Scientist: Which surface does the binder cover? The target is a response regulator transcription factor from Ferruginibacter, possibly just one domain of it, and the binder is a 65-residue minibinder.

Target: MYNILIVEDEVELSHLYVRLFSLCRYRIKVVSAGKDIHAVITDYQPDVILLDIYLRGEDGRDICKEIKQIHQNIPIILVSTANQLKQMADACGADDYIEKPFDIYNIMNKVARWGKGCEKLKLDSAK

Starting binder: GMSKKQKRKAKEVLRKAKKSGKPLSDETIKRIMRMFKRLGDHPDIFEELYELFLTNPQILYKMFR

Predicted structure:
């Protein structure tokens, strides 16, 4: 079973992620904050982390740096509206990024790139 | 593409979202309809998201804000 950890405090977006990834062979765990993130990671054993930069009371970039200090081999994908998202991802050690507004196919393809692909949503990419 | 039935469902989602009391820009409406058009080729994903957005139209605002 492929494990996705989602760090997102917007309940509405969490519902979207759960519905999308449950159609694939993914297991999903959602946490709303970076509190105890190392214990969560040790217990859940995620294959990929989807991490929103804008969390209530926290900065996802700081959480990303914290995770990479111990779990440097776990892919982290940042999610934000920021214009300089690539630069922010590089600076905090994130492996990839997703810009808002959301493109559902972009979300699924990025997760598939770092984890197992979703066979139900294979997009015809320009090979 | 979308079937006739899928087009009606996408319009129903838009109508429900507009009734939630928050304005949708023309650009946001175009993005929502483009999303449904692409999902038309994936009927199980289309139906799952149709049901989700119909009962939780606020998700659309969070996706496209």

Colleague: It covers a helical face of the target carrying Glu12, Leu13, Leu16, Arg19 and Leu23, with Glu10 nearby, and the neighbouring stretch from Pro101 to Tyr105. The patch mixes hydrophobic side chains with charged ones, and the binder meets it mainly with its second, third and fourth helices. None of these binders has been made or assayed, so every structure and outcome is computed.

Scientist: Could K19R give the binder a tighter hold on the target?

Colleague: No, the predicted hold stays similar. The binder's Lys19 sits in helix 1 and has no lasting contact with the target. Arginine keeps the positive charge and finds no partner either. The starting design remains our template, the best design so far, on which each mutant is built.

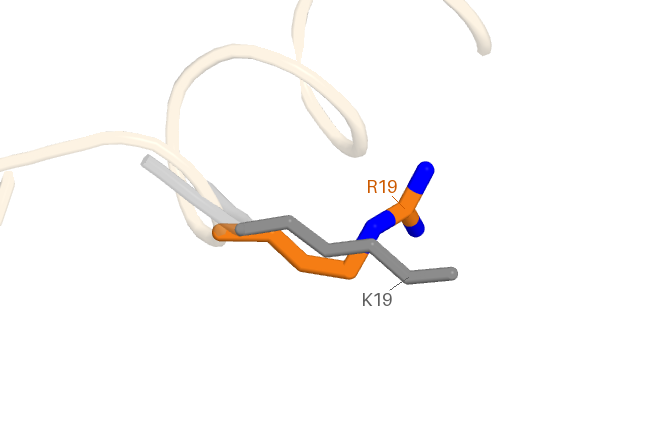
K19R, with no target residue near enough to draw; close-ups show the old side chain in gray, the new one in orange and target residues in blue. Here and below, any dashes link polar atoms that lie close in one sampled model; only those that persist from model to model count as bonds in the text.

Scientist: In the model, does I59S tighten or loosen the complex?

Colleague: It loosens the modelled complex. Ile59, in binder helix 4, rests against the target's Glu12. Serine forms a hydrogen bond to that residue's backbone instead, and the binder's His42 loses touch with the target's Tyr105. The new bond probably does not repay the loss of isoleucine's nonpolar bulk.

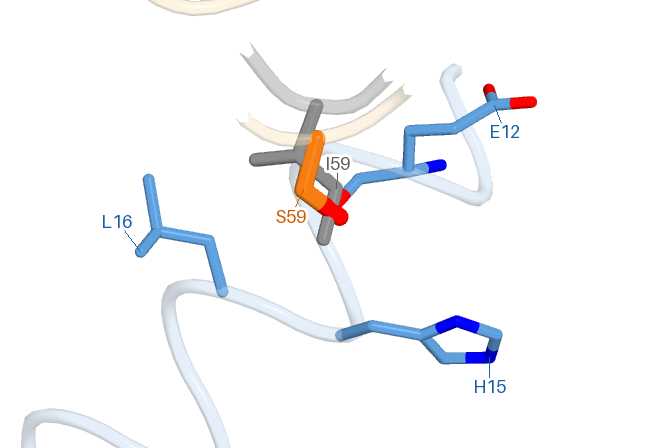
I59S with the target's Glu12, His15 and Leu16.

Scientist: What happens to binding if we go with L52F?

Colleague: Predicted binding gets weaker. Leu52, in binder helix 3, lies against the target's Leu16 and Arg19, and phenylalanine reaches the same residues. Elsewhere, though, the binder's Glu48 stops packing against Arg19, and its Lys62 slips off the target's Glu12 and Leu13. The larger ring may disturb the fit of its neighbours.

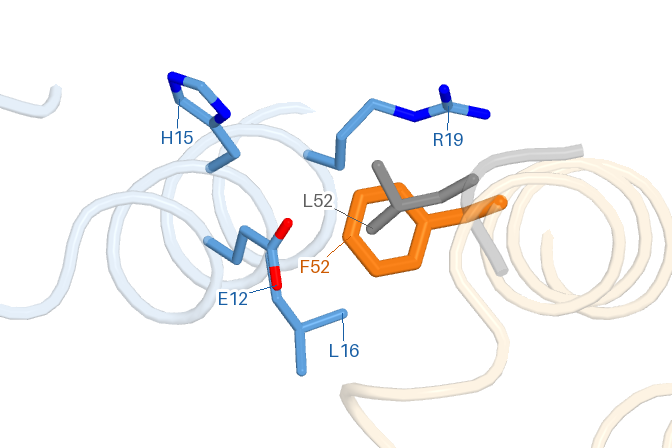
L52F with the target's Glu12, His15, Leu16 and Arg19.

Scientist: How does K11E compare with the template?

Colleague: It probably matches the template. This substitution reverses a charge in binder helix 1, but neither lysine nor glutamate engages the target there, which may be why it matters so little.

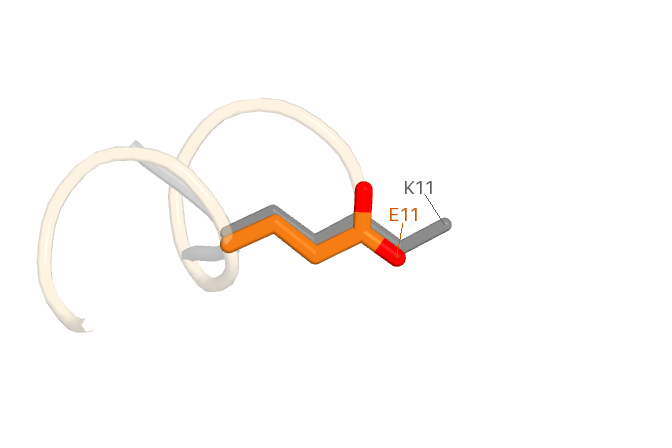
K11E, with no target residue close enough to be drawn.

Scientist: Is the M63Y mutant likely to gain or lose affinity?

Colleague: Likely to lose affinity. Met63, in binder helix 4, nestles against the target's Leu16, Phe102 and Ile104, and makes a backbone-to-backbone hydrogen bond with Phe102. Tyrosine keeps that bond and the Leu16 and Phe102 contacts, touches the target's Leu13 and hydrogen-bonds to its Glu10. But it gives up Ile104, and the binder's Lys62 loses Leu13. A flexible methionine seems to suit this hydrophobic spot better than a rigid ring.

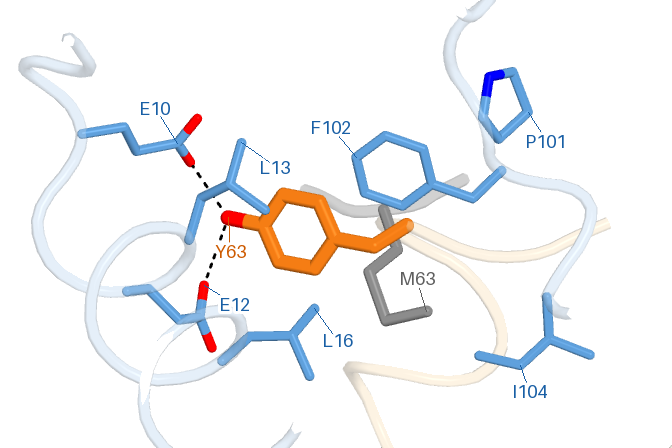
M63Y amid target residues including Glu10, Leu13, Leu16, Phe102 and Ile104.

Scientist: So if I introduce K7R, does binding go down?

Colleague: No, it is predicted to hold steady. This swaps one positive side chain for another in binder helix 1, and neither settles against the target. The template stays as it is.

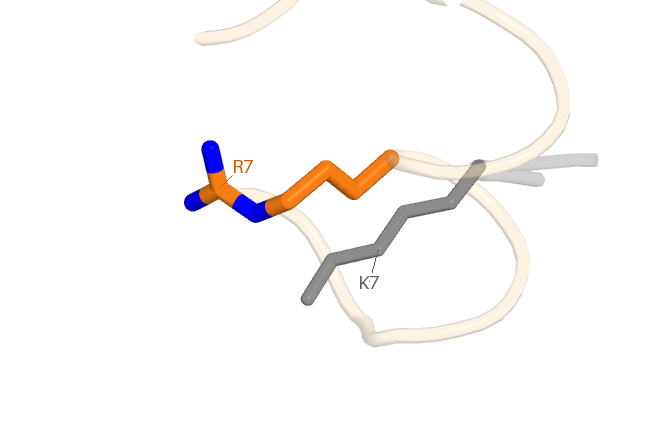
K7R, with no target residue within drawing range.

Scientist: Could R65Q strengthen the binder's grip?

Colleague: Yes, the predicted grip is tighter. Arg65 is the binder's C-terminal residue, in a loop, and glutamine removes its positive charge. Neither side chain makes a persistent contact with the target, so the contacts don't explain the gain. R65Q is carried forward in the new template.

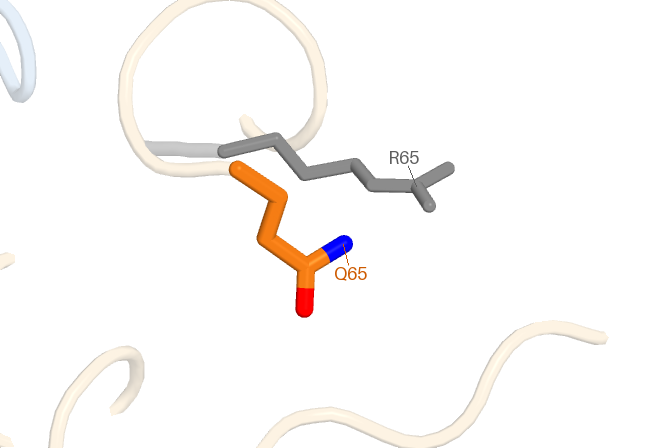
R65Q, with no target residue near enough to show.

Scientist: Does R31I make the modelled complex tighter or looser?

Colleague: Looser, in the model. Arg31, in binder helix 2, leans on the target's Pro101. Isoleucine loses that contact, and although the binder's Ile59 picks up the target's Leu16, that does not make up the difference. Arginine's long side chain probably spans a gap that a short, branched one cannot.

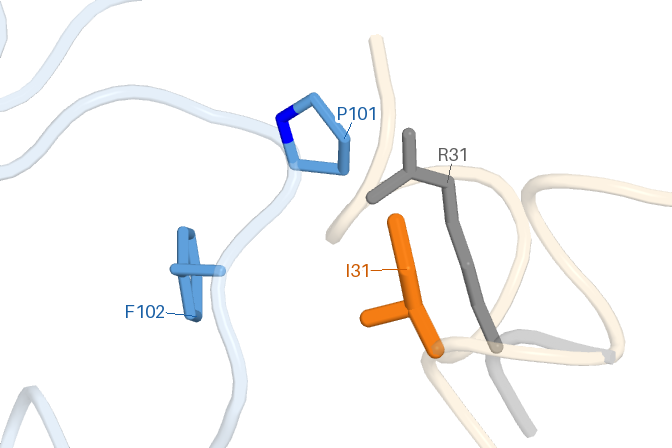
R31I with the target's Pro101 and Phe102.

Scientist: What does D44E do to binding?

Colleague: Nothing really; predicted binding is roughly unchanged. Asp44, in binder helix 3, has no regular partner on the target. Glutamate is a carbon longer and reaches the target's Leu23, but a charged side chain against a leucine apparently adds little. The template keeps its aspartate.

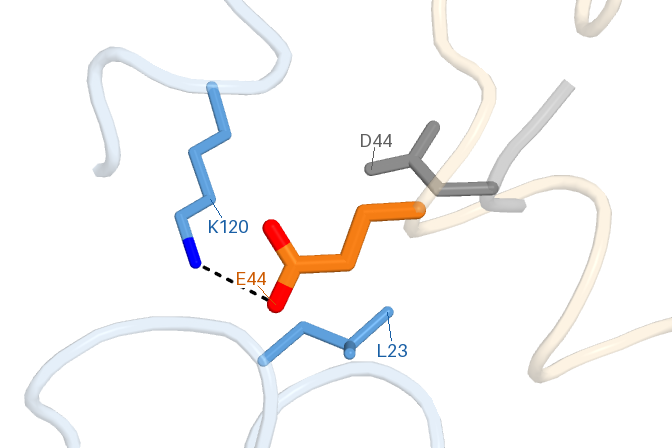
D44E with the target's Leu23 and Lys120.

Scientist: How does I59F measure up against the template?

Colleague: It probably underperforms by a wide margin. Where the binder's Ile59 meets the target's Glu12, phenylalanine also reaches His15 and Leu16. Binder helix 3 suffers, however: Ile45 leaves the target's Leu23, and Glu48 loses both its packing and its salt bridge with the target's Arg19. The ring may pry that helix away. Taken with the serine mutant, this suggests a medium-sized hydrophobic residue suits the position.

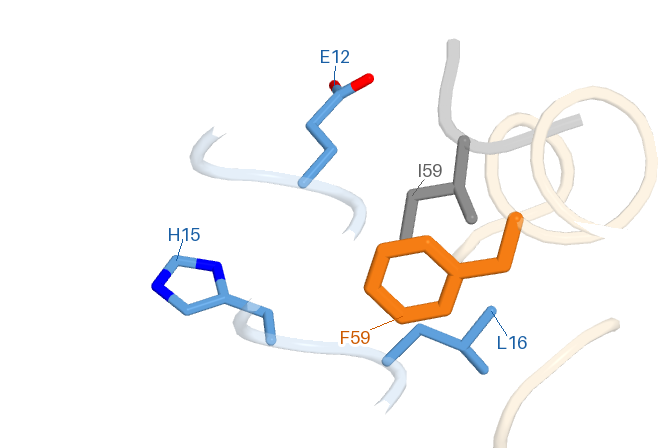
I59F with the target's Glu12, His15 and Leu16.

Scientist: Would you expect L49F to gain or lose affinity?

Colleague: It is expected to gain affinity. In the template, Leu49 of binder helix 3 touches the target's Leu20 and Ile104. Phenylalanine keeps both and extends to Leu16, Arg19 and Leu23, so it seems to fill a hydrophobic hollow that leucine only partly occupies.

Other contacts rearrange. The binder's Ile59, Met63 and Phe64 gain the target's Leu16, Asp103 and Phe102, respectively. Meanwhile, binder Arg38 loses its salt bridge to Asp103, binder Glu48 leaves Leu23, and Met63 leaves Ile104. The trade comes out favorably, and L49F joins R65Q in the template.

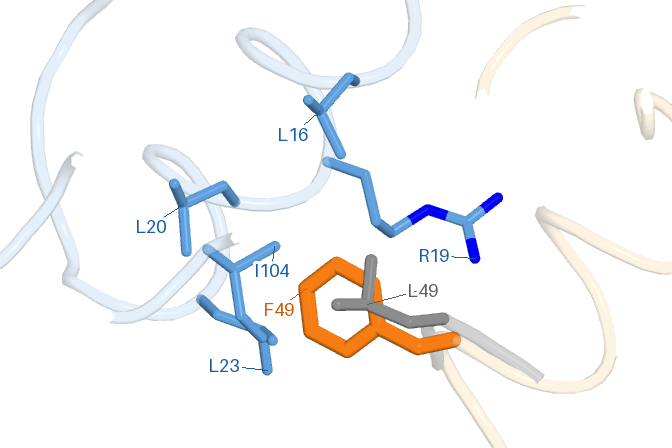
L49F with the target's Leu16, Arg19, Leu20, Leu23 and Ile104.

Scientist: If I put in H42Y, does binding go down?

Colleague: Yes, predicted binding drops. His42, in the binder's loop between helices 2 and 3, only grazes the target's Lys122 in this template. Tyrosine just brushes the target's Tyr105 and Leu123 instead. Such faint contacts give no clear reason for the drop.

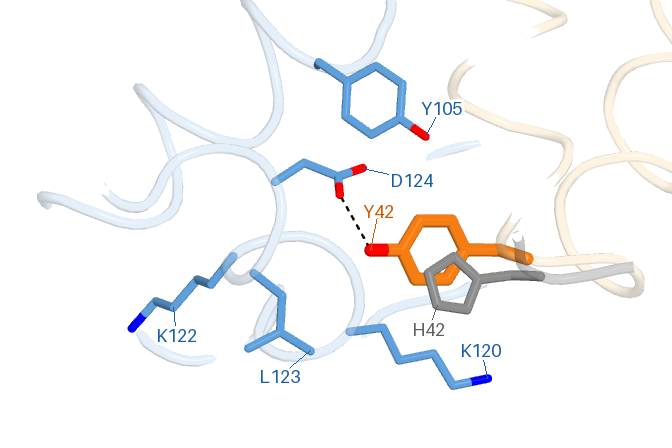
H42Y near target residues including Tyr105, Lys122 and Leu123.

Scientist: Could M63F give a firmer hold?

Colleague: No, the predicted hold is far looser. The binder's Met63 now sits against the target's Leu16, Phe102 and Asp103, with its backbone still hydrogen-bonded to Phe102. With phenylalanine, the model finds no reliable way to seat the binder, so there are no new contacts to trust. Since tyrosine also fares poorly here, an aromatic ring may be too bulky or stiff for the space.

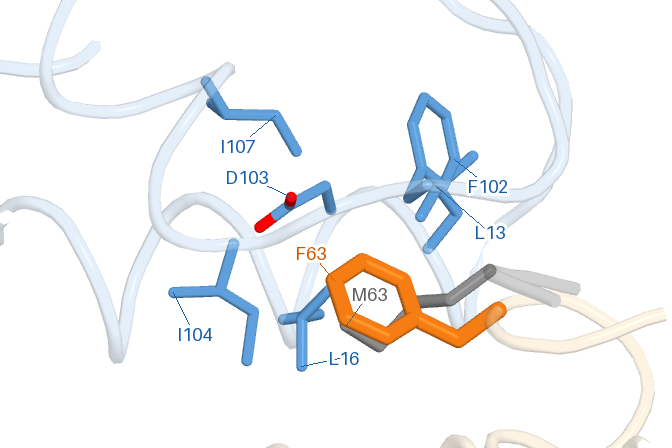
M63F among target residues including Leu16, Phe102, Asp103 and Ile104.

Scientist: In the model, does F53L tighten or loosen things?

Colleague: It loosens the modelled complex a great deal. Phe53, in binder helix 3, contacts the target's Leu16, and leucine falls short of it. The binder's Phe49 also loses the target's Arg19 and Leu20, and its Glu48 loses a hydrogen bond with Arg19 that involves the backbone. The binder's Arg38 regains its salt bridge to Asp103 and Glu48 returns to Leu23, without rescuing the mutant. The ring at 53 may both cover Leu16 and brace Phe49.

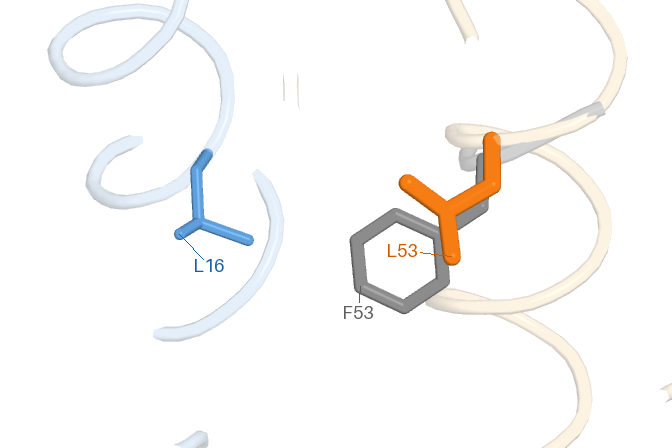
F53L with the target's Leu16.

Scientist: And what happens to binding with M35Y?

Colleague: Predicted binding gets much weaker. Met35, in binder helix 2, fits against the target's Asp103 and Ile104. The tyrosine mutant has no dependable placement on the target, so any explanation is tentative. A broad ring with a polar tip may not fit where the slim methionine does.

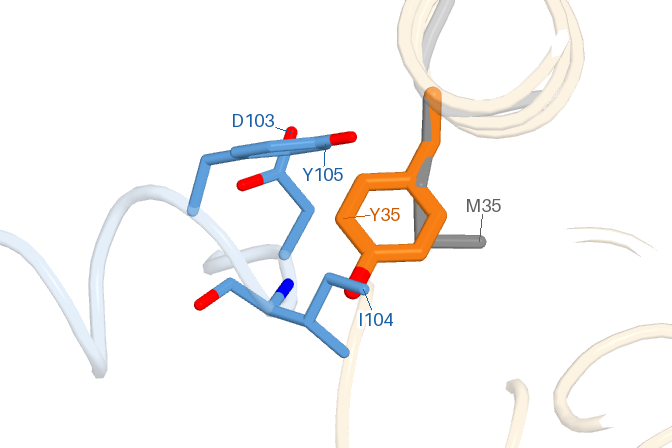
M35Y, with the mutant laid onto the template's pose, beside the target's Asp103, Ile104 and Tyr105.

Scientist: How does R38Y fare relative to the template?

Colleague: It probably falls far behind. Arg38, in binder helix 2, lies along the target's Tyr105. Tyrosine instead meets the target's Leu20, Leu23 and Ile104, and the whole binder shifts. The binder's Arg31 gains the target's Phe102 and Asp103, and its Arg34 forms a salt bridge with Asp103. But binder Met35 loses Asp103, Leu39 loses Ile104, and Glu48 loses the backbone hydrogen bond with the target's Arg19. The ring seems to seek the hydrophobic patch at the expense of a better overall fit.

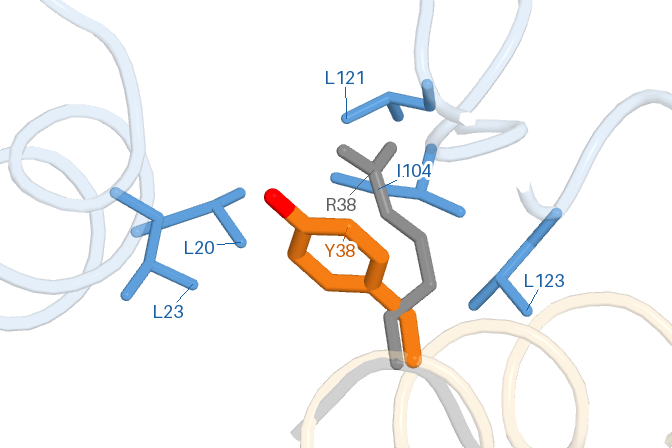
R38Y, with the old binder laid onto the new pose, near target residues including Leu20, Leu23 and Ile104.

Scientist: Which design comes out best overall?

Colleague: The one carrying R65Q and L49F. It is predicted to bind far better than the starting design, and its interface is modelled with confidence.

Final binder: GMSKKQKRKAKEVLRKAKKSGKPLSDETIKRIMRMFKRLGDHPDIFEEFYELFLTNPQILYKMFQ

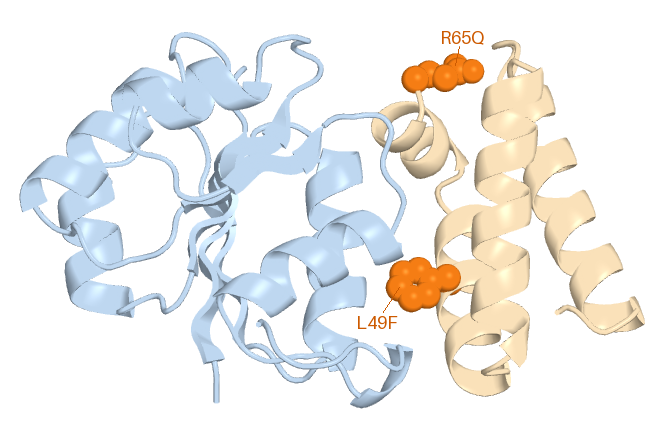
The whole final complex, with the target in pale blue, the binder in pale orange and the side chains that differ from the start as orange spheres.

Scientist: So what does this target want from a binder?

Colleague: The predictions favor a well-fitted hydrophobic centre over the target's Leu16, Leu20, Leu23 and Ile104. On the binder, that means phenylalanine at 49 and 53, medium-sized aliphatic residues at Leu52 and Ile59, and flexible methionines at 35 and 63, with the backbone of Met63 bonded to the target's Phe102.

Around that centre, they favor keeping the binder's long Arg31 and Arg38 against the target's Pro101 and Tyr105. The best model also pairs binder Glu48 with target Arg19 and binder Lys62 with target Glu10, though no mutant tests those salt bridges directly. Glutamine is preferred to arginine at binder position 65, for unclear reasons, while the helix 1 substitutions make little difference.

They argue against shrinking binder residues 31, 53 or 59, and against the aromatic replacements tried at 35, 38, 42, 52, 59 and 63. Extra bulk is favored where there seems to be room for it, as at 49, but a side chain that touches more of the target can still weaken predicted binding if its neighbours lose their hold.